Reshaping a minibinder against a histidine kinase

The target is a histidine kinase from Thermodesulfobacteriota.

Target sequence: MDLFQLREQFSRDGILMCFNGPFSHSIIEEIGIAIRNHLAAENIARMAVQDVFAVYIEMTQNARNYLTRRDISPAEAGSATIVIARRDEFYSVTSGNVILNDDVEQLRTRIDHIKAQAPDELKKLIRQQLRAEVQPGAMGAGIGLMEMAKRASGRLEYSVRPVDGRHSFFTLTAHI

Starting binder, the first reference: GRRIRIYTLIFQKEGYLVIIIQIAEVDEDDDDDDDGGDDLFIIILLDPNGNVDVYTAYLANLSDAFDYVDYLISLKR

A model of the two together, with the target as the first chain:
């Protein structure tokens, strides 16, 4: 690996932090502390730091909840990735994790539906979900995705890349 | 059994590119890898001129690794 080129890539892409590893409970907490401290040291506004942190927590909780619900072992899940970047006055949080191929279309449909909602409709959907005592049947696409969309001013992006006959790598980006 | 988990964190600080690699040994089915012991940390500092320094240490957690990075950078002054 060319470390000088890696540093240039970080600067060109505005990358503030990049993490790769399994999402254990303790490491999620440690990375959360690191996010707050590092972004504060970079003179990033406190409200933006809070929004980045909240999205980080929602993304990592969604990933862990999905892996648990689908009974995906740590060895099968491999590593997950978080990238935090800044461009001008905007921030992005990107996460990546393994999903089952069987879940791809349901996840795409759920995210596309959330992305299509106006901000006021999104708040209404969140309230409806909370009142309904939701049955867990979705791939961790409950209130967390809607909260991320609300904080991202409606800008969620995703990608799905095939890995093998059972798995794809799912990437979600929230622009704040 | 026990497994090896590798965590990588990359960020920039004071003109350095900092790479922290944490190598943890955890129980096979444990959802939490905080077993109270130290882990092996590898810290790579790339300075503004392209010089690379590599350090290893046994540390309790990532917060200690950040403190160690701050100390290592302070020694460069």
């Amino acid at each position: 690996m060319d470390l000088f080129q890696l540093r240039e890539q970080f600067s060109r892409d505005g990358i503030l932090m990049c993490f790769n590893g399994p999402f254990s409970h303790s490491i999620i907490e440690e990375i959360g502390i690191a996010i707050r401290n590092h972004l504060a040291a970079e003179n990033i506004a406190r409200m933006a730091v809070q929004d980045v942190f909240a999205v980080y927590i929602e993304m990592t909780q969604n990933a862990r909840n999905y892996l648990t619900r689908r009974d995906i072992s740590p060895a099968e899940a491999g590593s997950a990735t978080i990238v935090i970047a800044r461009r001008d006055e905007f921030y992005s949080v990107t996460s990546g994790n393994v999903i089952l191929n069987d879940d791809v279309e349901q996840l795409r449909t759920r995210i596309d539906h959330i992305k299509a909602q106006a901000p006021d409709e999104l708040k209404k959907l969140i309230r409806q979900q909370l009142r309904a005592e939701v049955q867990p049947g979705a791939m961790g696409a409950g209130i967390g995705l809607m909260e991320m969309a609300k904080r991202a001013s409606g800008r969620l992006e995703y990608s799905v890349r095939p890995v093998d006959g059972r798995h794809s790598f799912f990437t979600l980006t929230a622009h704040i | 059994g026990r497994r090896i988990r590798i965590y990588t964190l990359i960020f920039q600080k004071e003109g350095y590119l900092v790479i922290i690699i944490q190598i943890a040994e955890v129980d096979e089915d444990d959802d939490d890898d905080d077993d109270g012991g130290d882990d092996l940390f590898i810290i790579i500092l790339l300075d503004p001129n392209g010089n690379v320094d590599v350090y290893t240490a046994y540390l309790a957690n990532l917060s200690d690794a950040f403190d160690y990075v701050d100390y290592l950078i302070s020694l460069k002054r």

All structures and binding effects here are computed rather than measured, so read each as a prediction.

What is the expected binding outcome of the binder replacements R3H and I19V?

Prediction: Probably little change, so the reference stays. Binder position 3 makes no lasting contact as arginine or histidine. On the second strand, I19 only grazes target L3 and L6, and the smaller valine still grazes L3, so little seems to be lost.

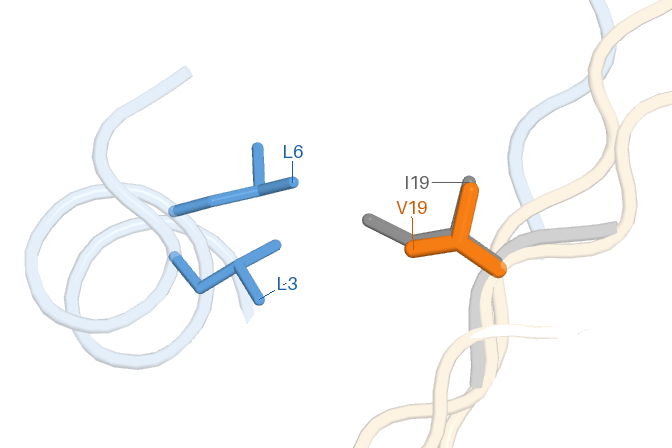
I19V beside target L3 and L6, with the old side chain gray, the new one orange and target residues blue. The close-ups each come from a single predicted structure, whose polar contacts are dashed; the text counts only contacts that most of the models share.

How do I19Y and S63K change affinity for the target?

Prediction: They probably lower it sharply. In the reference, binder I19 lies by target L3 and L6, and helix residue S63 has a backbone hydrogen bond with target E30. Tyrosine may be too bulky at 19, but the candidate cannot be placed reliably, and either replacement could be responsible.

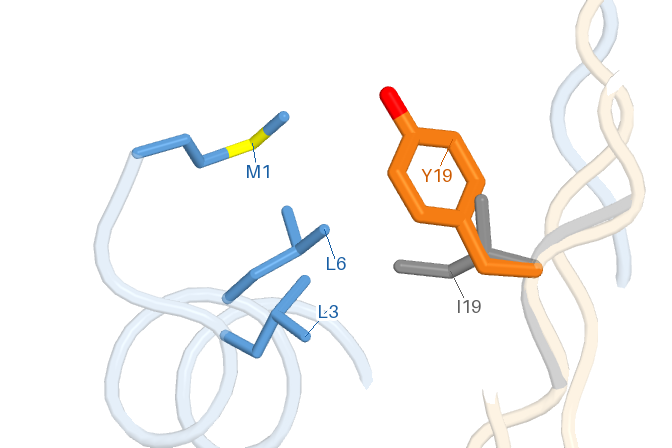
I19Y with target M1, L3 and L6.

How would binding shift if the binder took on Y7H, L17G and D47Y?

Prediction: It would likely weaken greatly. In the reference, binder Y7 rests against target F19, P22 and I27, binder L17 against target L6, R7 and F10, and binder D47 has a backbone hydrogen bond with R7. No dependable arrangement emerges for the candidate, perhaps because histidine and glycine offer both patches less nonpolar surface.

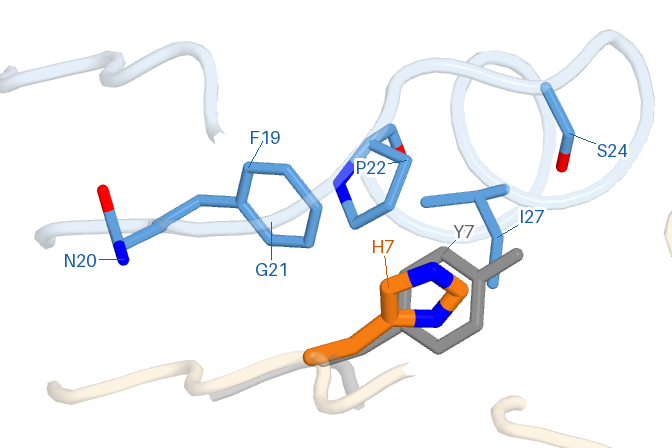
Y7H with target F19, P22, I27 and their neighbors.

Does the candidate with L46R and L62V lose or gain affinity?

Prediction: It is expected to lose a great deal, and its position on the target is uncertain. Binder L46 ordinarily meets target L3 and R7, while binder L62 meets target E30 and I31. A new positive charge beside R7 could be repelled, though the shorter valine may also contribute.

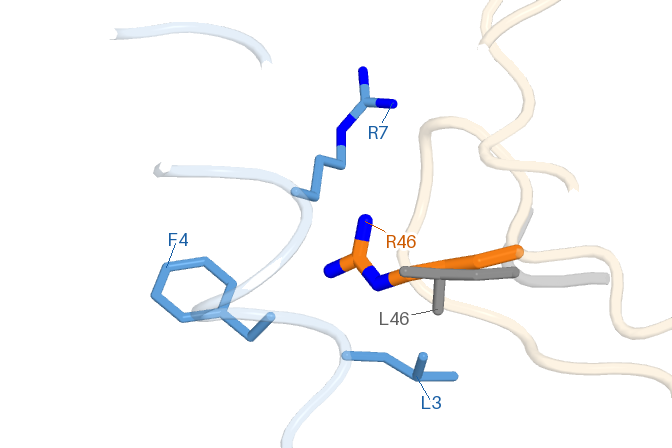
L46R with target L3, F4 and R7.

Relative to the reference, is the candidate with F11Y and L17F a tighter or a looser binder?

Prediction: Neither; modeled affinity is about the same, and the reference stays. Binder Y11 keeps the contact with target M17 but not H38, while F17 covers target L6, R7 and F10 as leucine does. Binder Q12 loses target F10 and binder P48 its backbone hydrogen bond with target R7, at no evident net cost.

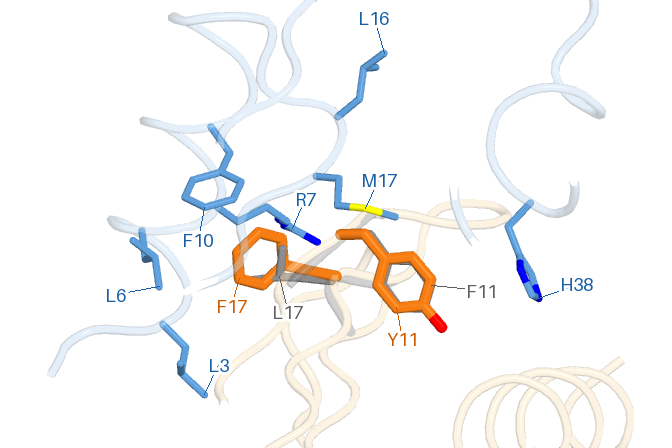
L17F and F11Y with target L6, R7, F10, M17, H38 and their neighbors.

What is the expected binding outcome of L62I?

Prediction: Probably improved binding, and this candidate becomes the reference. On the binder's helix, isoleucine keeps leucine's contacts with target E30 and I31, reaches I27 and adds a backbone hydrogen bond with E30. Branching nearer the backbone may fit the target helix better, outweighing the lost hydrogen bond between binder P48 and target R7.

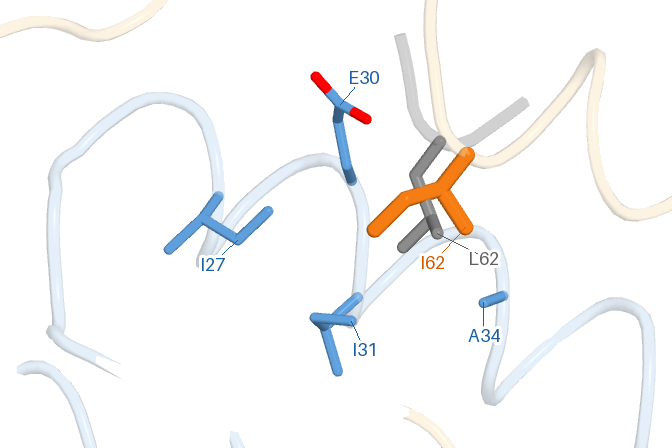
L62I with target I27, E30, I31 and A34.

How do L46V and P48K change affinity?

Prediction: They probably raise it, and both carry forward. Binder V46 still meets target L3 and R7 and adds a backbone hydrogen bond with R7, while K48, like proline, only skims the target. Binder Q12 and G15 gain hydrogen bonds with target S11 and R7, respectively, as binder D32 loses its bond with target S26. A smaller strand residue, a freer loop or both may let this region settle.

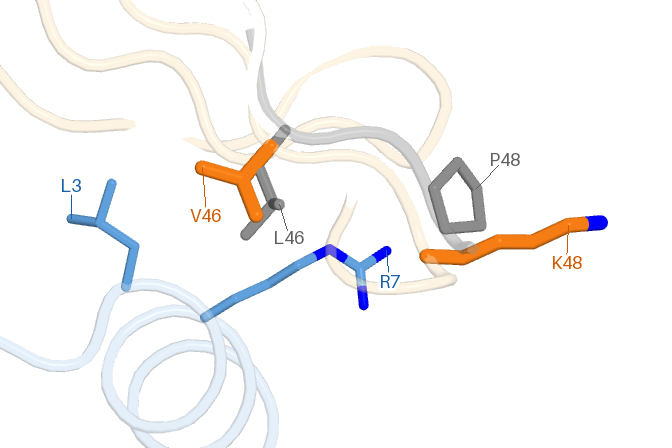
L46V and P48K with target L3 and R7.

How would binding shift with D32E?

Prediction: It would probably stay much the same, so D32 remains. Neither acidic side chain holds a lasting contact from this binder loop, and the extra length appears to offer nothing.

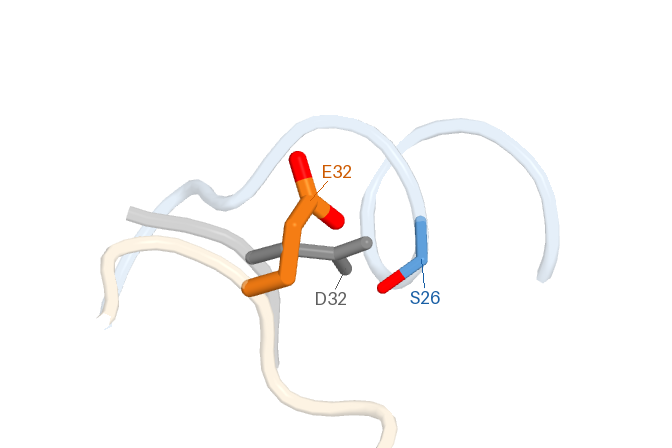
D32E with target S26.

Does the candidate with Q22R and S63N lose or gain affinity?

Prediction: It is expected to gain, and it becomes the reference. Where binder Q22 merely brushes target I27, arginine forms a salt bridge with target E30. Binder Y7 also gains a hydrogen bond and packing with E30 while leaving target P22, and binder R5 reaches target I27. Binder N63 lies only lightly against target I33 and N37, so the charge pairing is the likelier cause, though it is not tested alone.

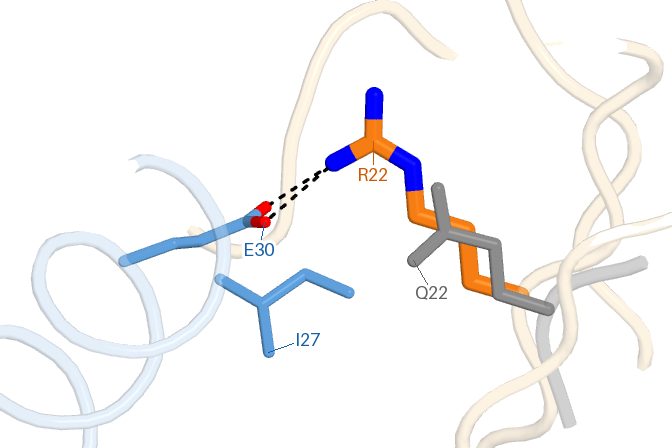
Q22R with target I27 and E30.

Is the candidate with Y7R, V46D and V52K a tighter or a looser binder?

Prediction: Probably far looser, with no trustworthy bound structure. In the reference, binder Y7 covers target F19, I27, E30 and I31 and hydrogen bonds with E30, while both valines lean on target L3. Each replacement brings charge to a largely nonpolar contact, where shedding water is likely to be costly.

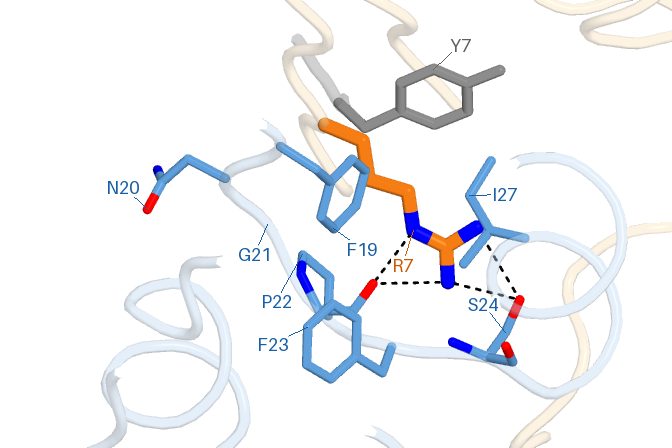
Y7R with target F19, P22, I27 and their neighbors.

What is the expected binding outcome of F11Y alone?

Prediction: Probably unchanged binding, so F11 stays. Either ring lies against target M17 and H38, suggesting that the hydroxyl is tolerated but unnecessary. A new hydrogen bond between binder N63 and target N37 brings no clear benefit.

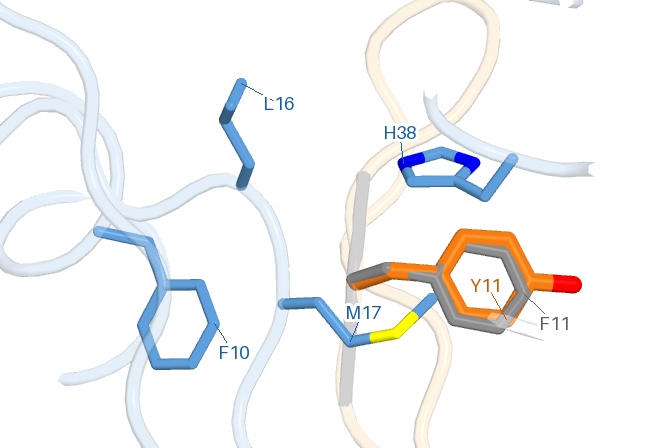
F11Y with target F10, L16, M17 and H38.

How do G15D and L17F change affinity?

Prediction: They probably leave it about the same, and neither is kept. Binder D15 preserves glycine's backbone hydrogen bond with target R7, and F17 again covers target L6, R7 and F10. Binder Q12 trades target F10 for a backbone hydrogen bond with H38, while binder L9 and V46 slip away from target I31 and R7, respectively.

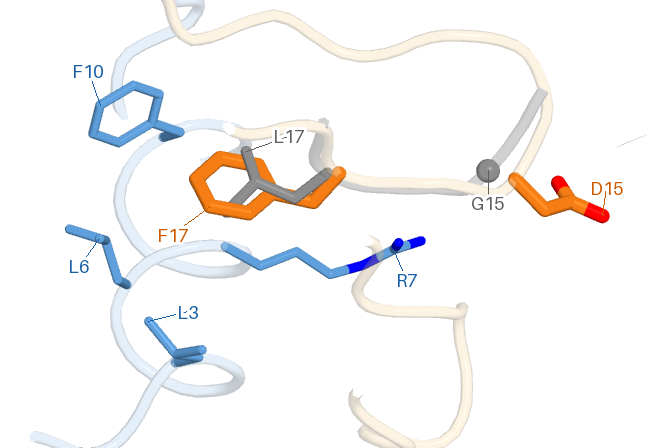
L17F and G15D with target L3, L6, R7 and F10.

How would binding shift if the binder took on L17W and D47K?

Prediction: It would likely weaken greatly. Binder W17 keeps target R7 and F10 and gains I15 and a hydrogen bond with S11, but leaves L6. Binder K47 retains the backbone bond with target R7, yet puts like charges close together. Farther off, binder Y7 loses its hold on target E30. Bulk or repulsion may shift the binder, at a cost the new contacts do not repay.

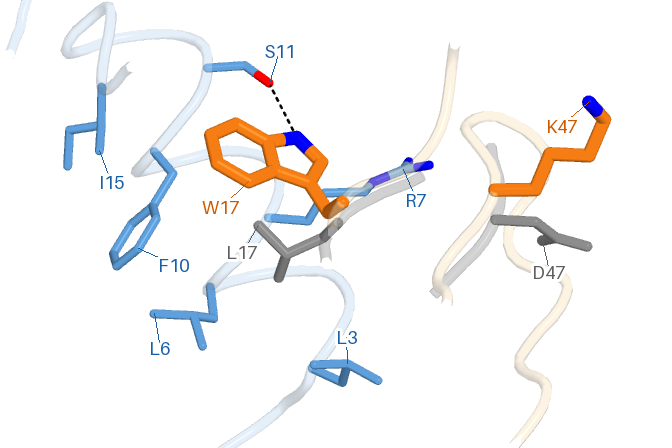
L17W and D47K with target L3, L6, R7, F10, S11 and I15.

Does the candidate with F11H, D31E and D47T lose or gain affinity?

Prediction: It probably loses heavily. The replacements involve binder F11's packing against target M17 and H38, binder D31's salt bridge with target R64, and binder D47's backbone bond with target R7. Polar histidine may suit M17 poorly, but without a reliable complex the cause stays open.

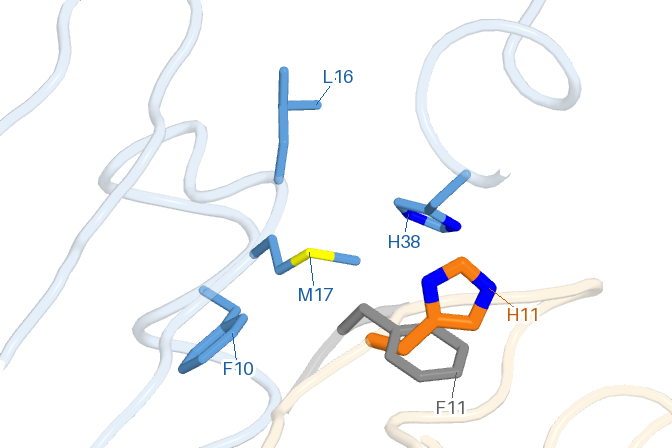
F11H, laid onto the reference's pose, with target F10, L16, M17 and H38.

Is the candidate with D32Y, D33L and T56K a tighter or a looser binder?

Prediction: Probably tighter, and all three carry forward. Binder D32 touches only target S26, whereas tyrosine spans S26, I27 and E30, with a backbone hydrogen bond to S26 and a hydrogen bond to E30. Nearby, binder D30 gains target P22 and S24, and binder D31 exchanges its salt bridge with target R64 for a bond to the backbone of H25. Binder positions 33 and 56 make no lasting contact before or after, so tyrosine anchoring the loop is a plausible, though unisolated, cause.

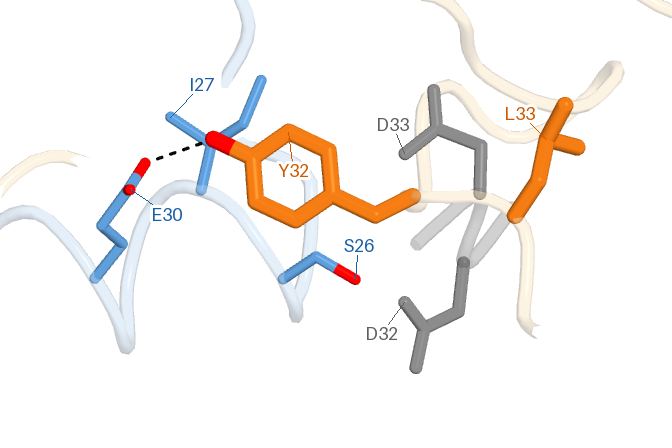
D32Y and D33L with target S26, I27 and E30, the old binder laid onto the new pose.

What is the expected binding outcome of I10M and I19V?

Prediction: Probably much the same binding, and the reference stays. Binder M10 keeps isoleucine's contact with target F10 and its backbone pairing with C18, adding packing against C18, while V19 gives up faint contact with target L3 and L6. The strand pairing, which either residue at 10 supplies, may be what matters most.

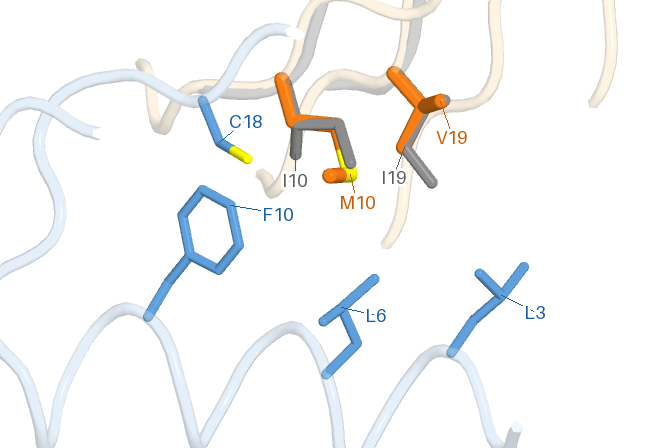
I10M and I19V with target L3, L6, F10 and C18.

How do Y7I and L17D change affinity?

Prediction: They probably lower it steeply. Binder I7 keeps target F19 and I27 but loses I31 and E30, having no hydroxyl to bond with E30. Binder D17 forms a salt bridge with target R7 but abandons L6 and F10, and binder Q12 and D47 lose their hydrogen bonds with the target. The charge pair apparently cannot make up for these losses.

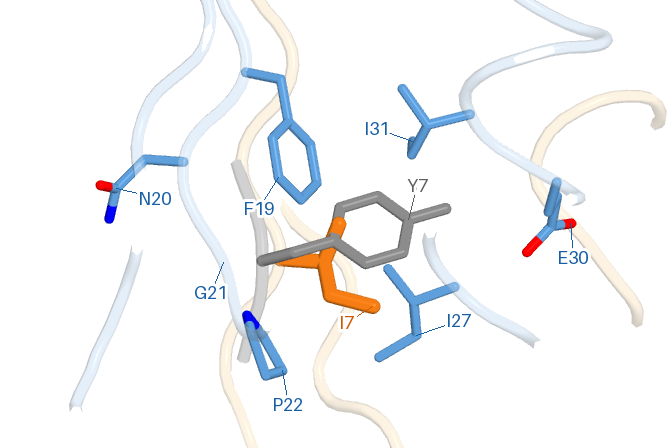
Y7I with target F19, I27, E30, I31 and their neighbors.

How would binding shift with K48E?

Prediction: It would probably hardly move, so K48 stays. Both side chains only skim target F4 and R7 from a binder loop, which may explain why reversing the charge matters so little.

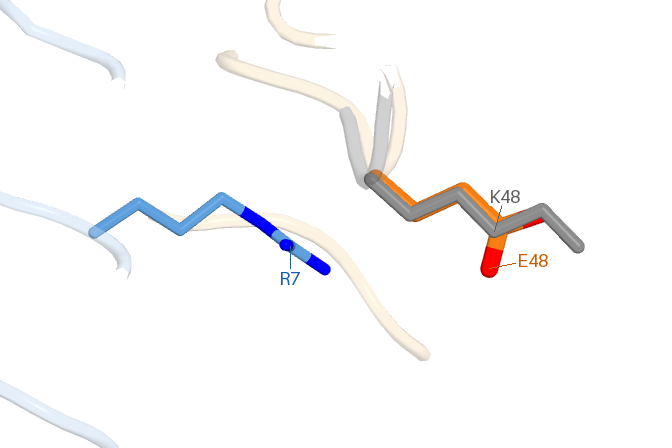
K48E with target R7.

The best design overall carries Q22R, D32Y, D33L, L46V, P48K, T56K, L62I and S63N, and is predicted to bind far better than the start.

Final sequence: GRRIRIYTLIFQKEGYLVIIIRIAEVDEDDDYLDDGGDDLFIIILVDKNGNVDVYKAYLANINDAFDYVDYLISLKR

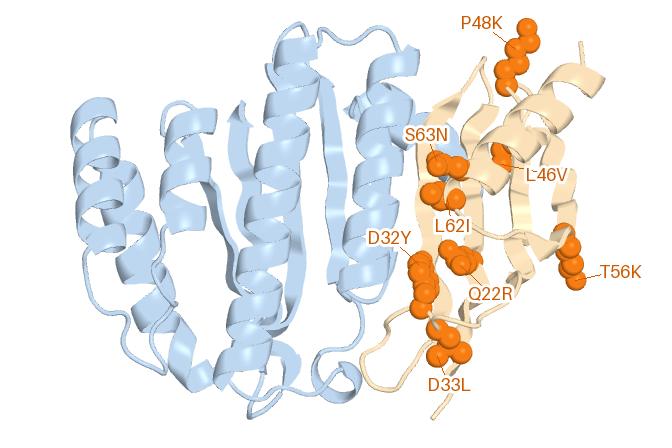
The final complex, with the target pale blue, the binder pale orange and side chains that differ from the start as orange spheres.

The predictions favor a binder whose first strand pairs, through the backbones of positions 8 and 10, with target N20 and C18. Around it they favor tyrosine at binder 7 for target F19, I27, E30 and I31, phenylalanine or tyrosine at 11 for target M17 and H38, and leucine or phenylalanine at 17 for target L6, R7 and F10. Valines at binder 46 and 52 suit target L3, while backbone hydrogen bonds at binder 15 and 47 hold target R7. Target E30 recurs in the predicted gains, engaged by binder R22, Y32 and I62.

The predictions disfavor candidates that bring charge to the nonpolar contacts at binder 7, 17, 46 or 52. They also disfavor those with glycine or tryptophan at 17, tyrosine at 19, histidine at 11, or a replacement for Y7 or D47. Each of these changes comes with others, so the warnings apply most firmly to the combinations tried.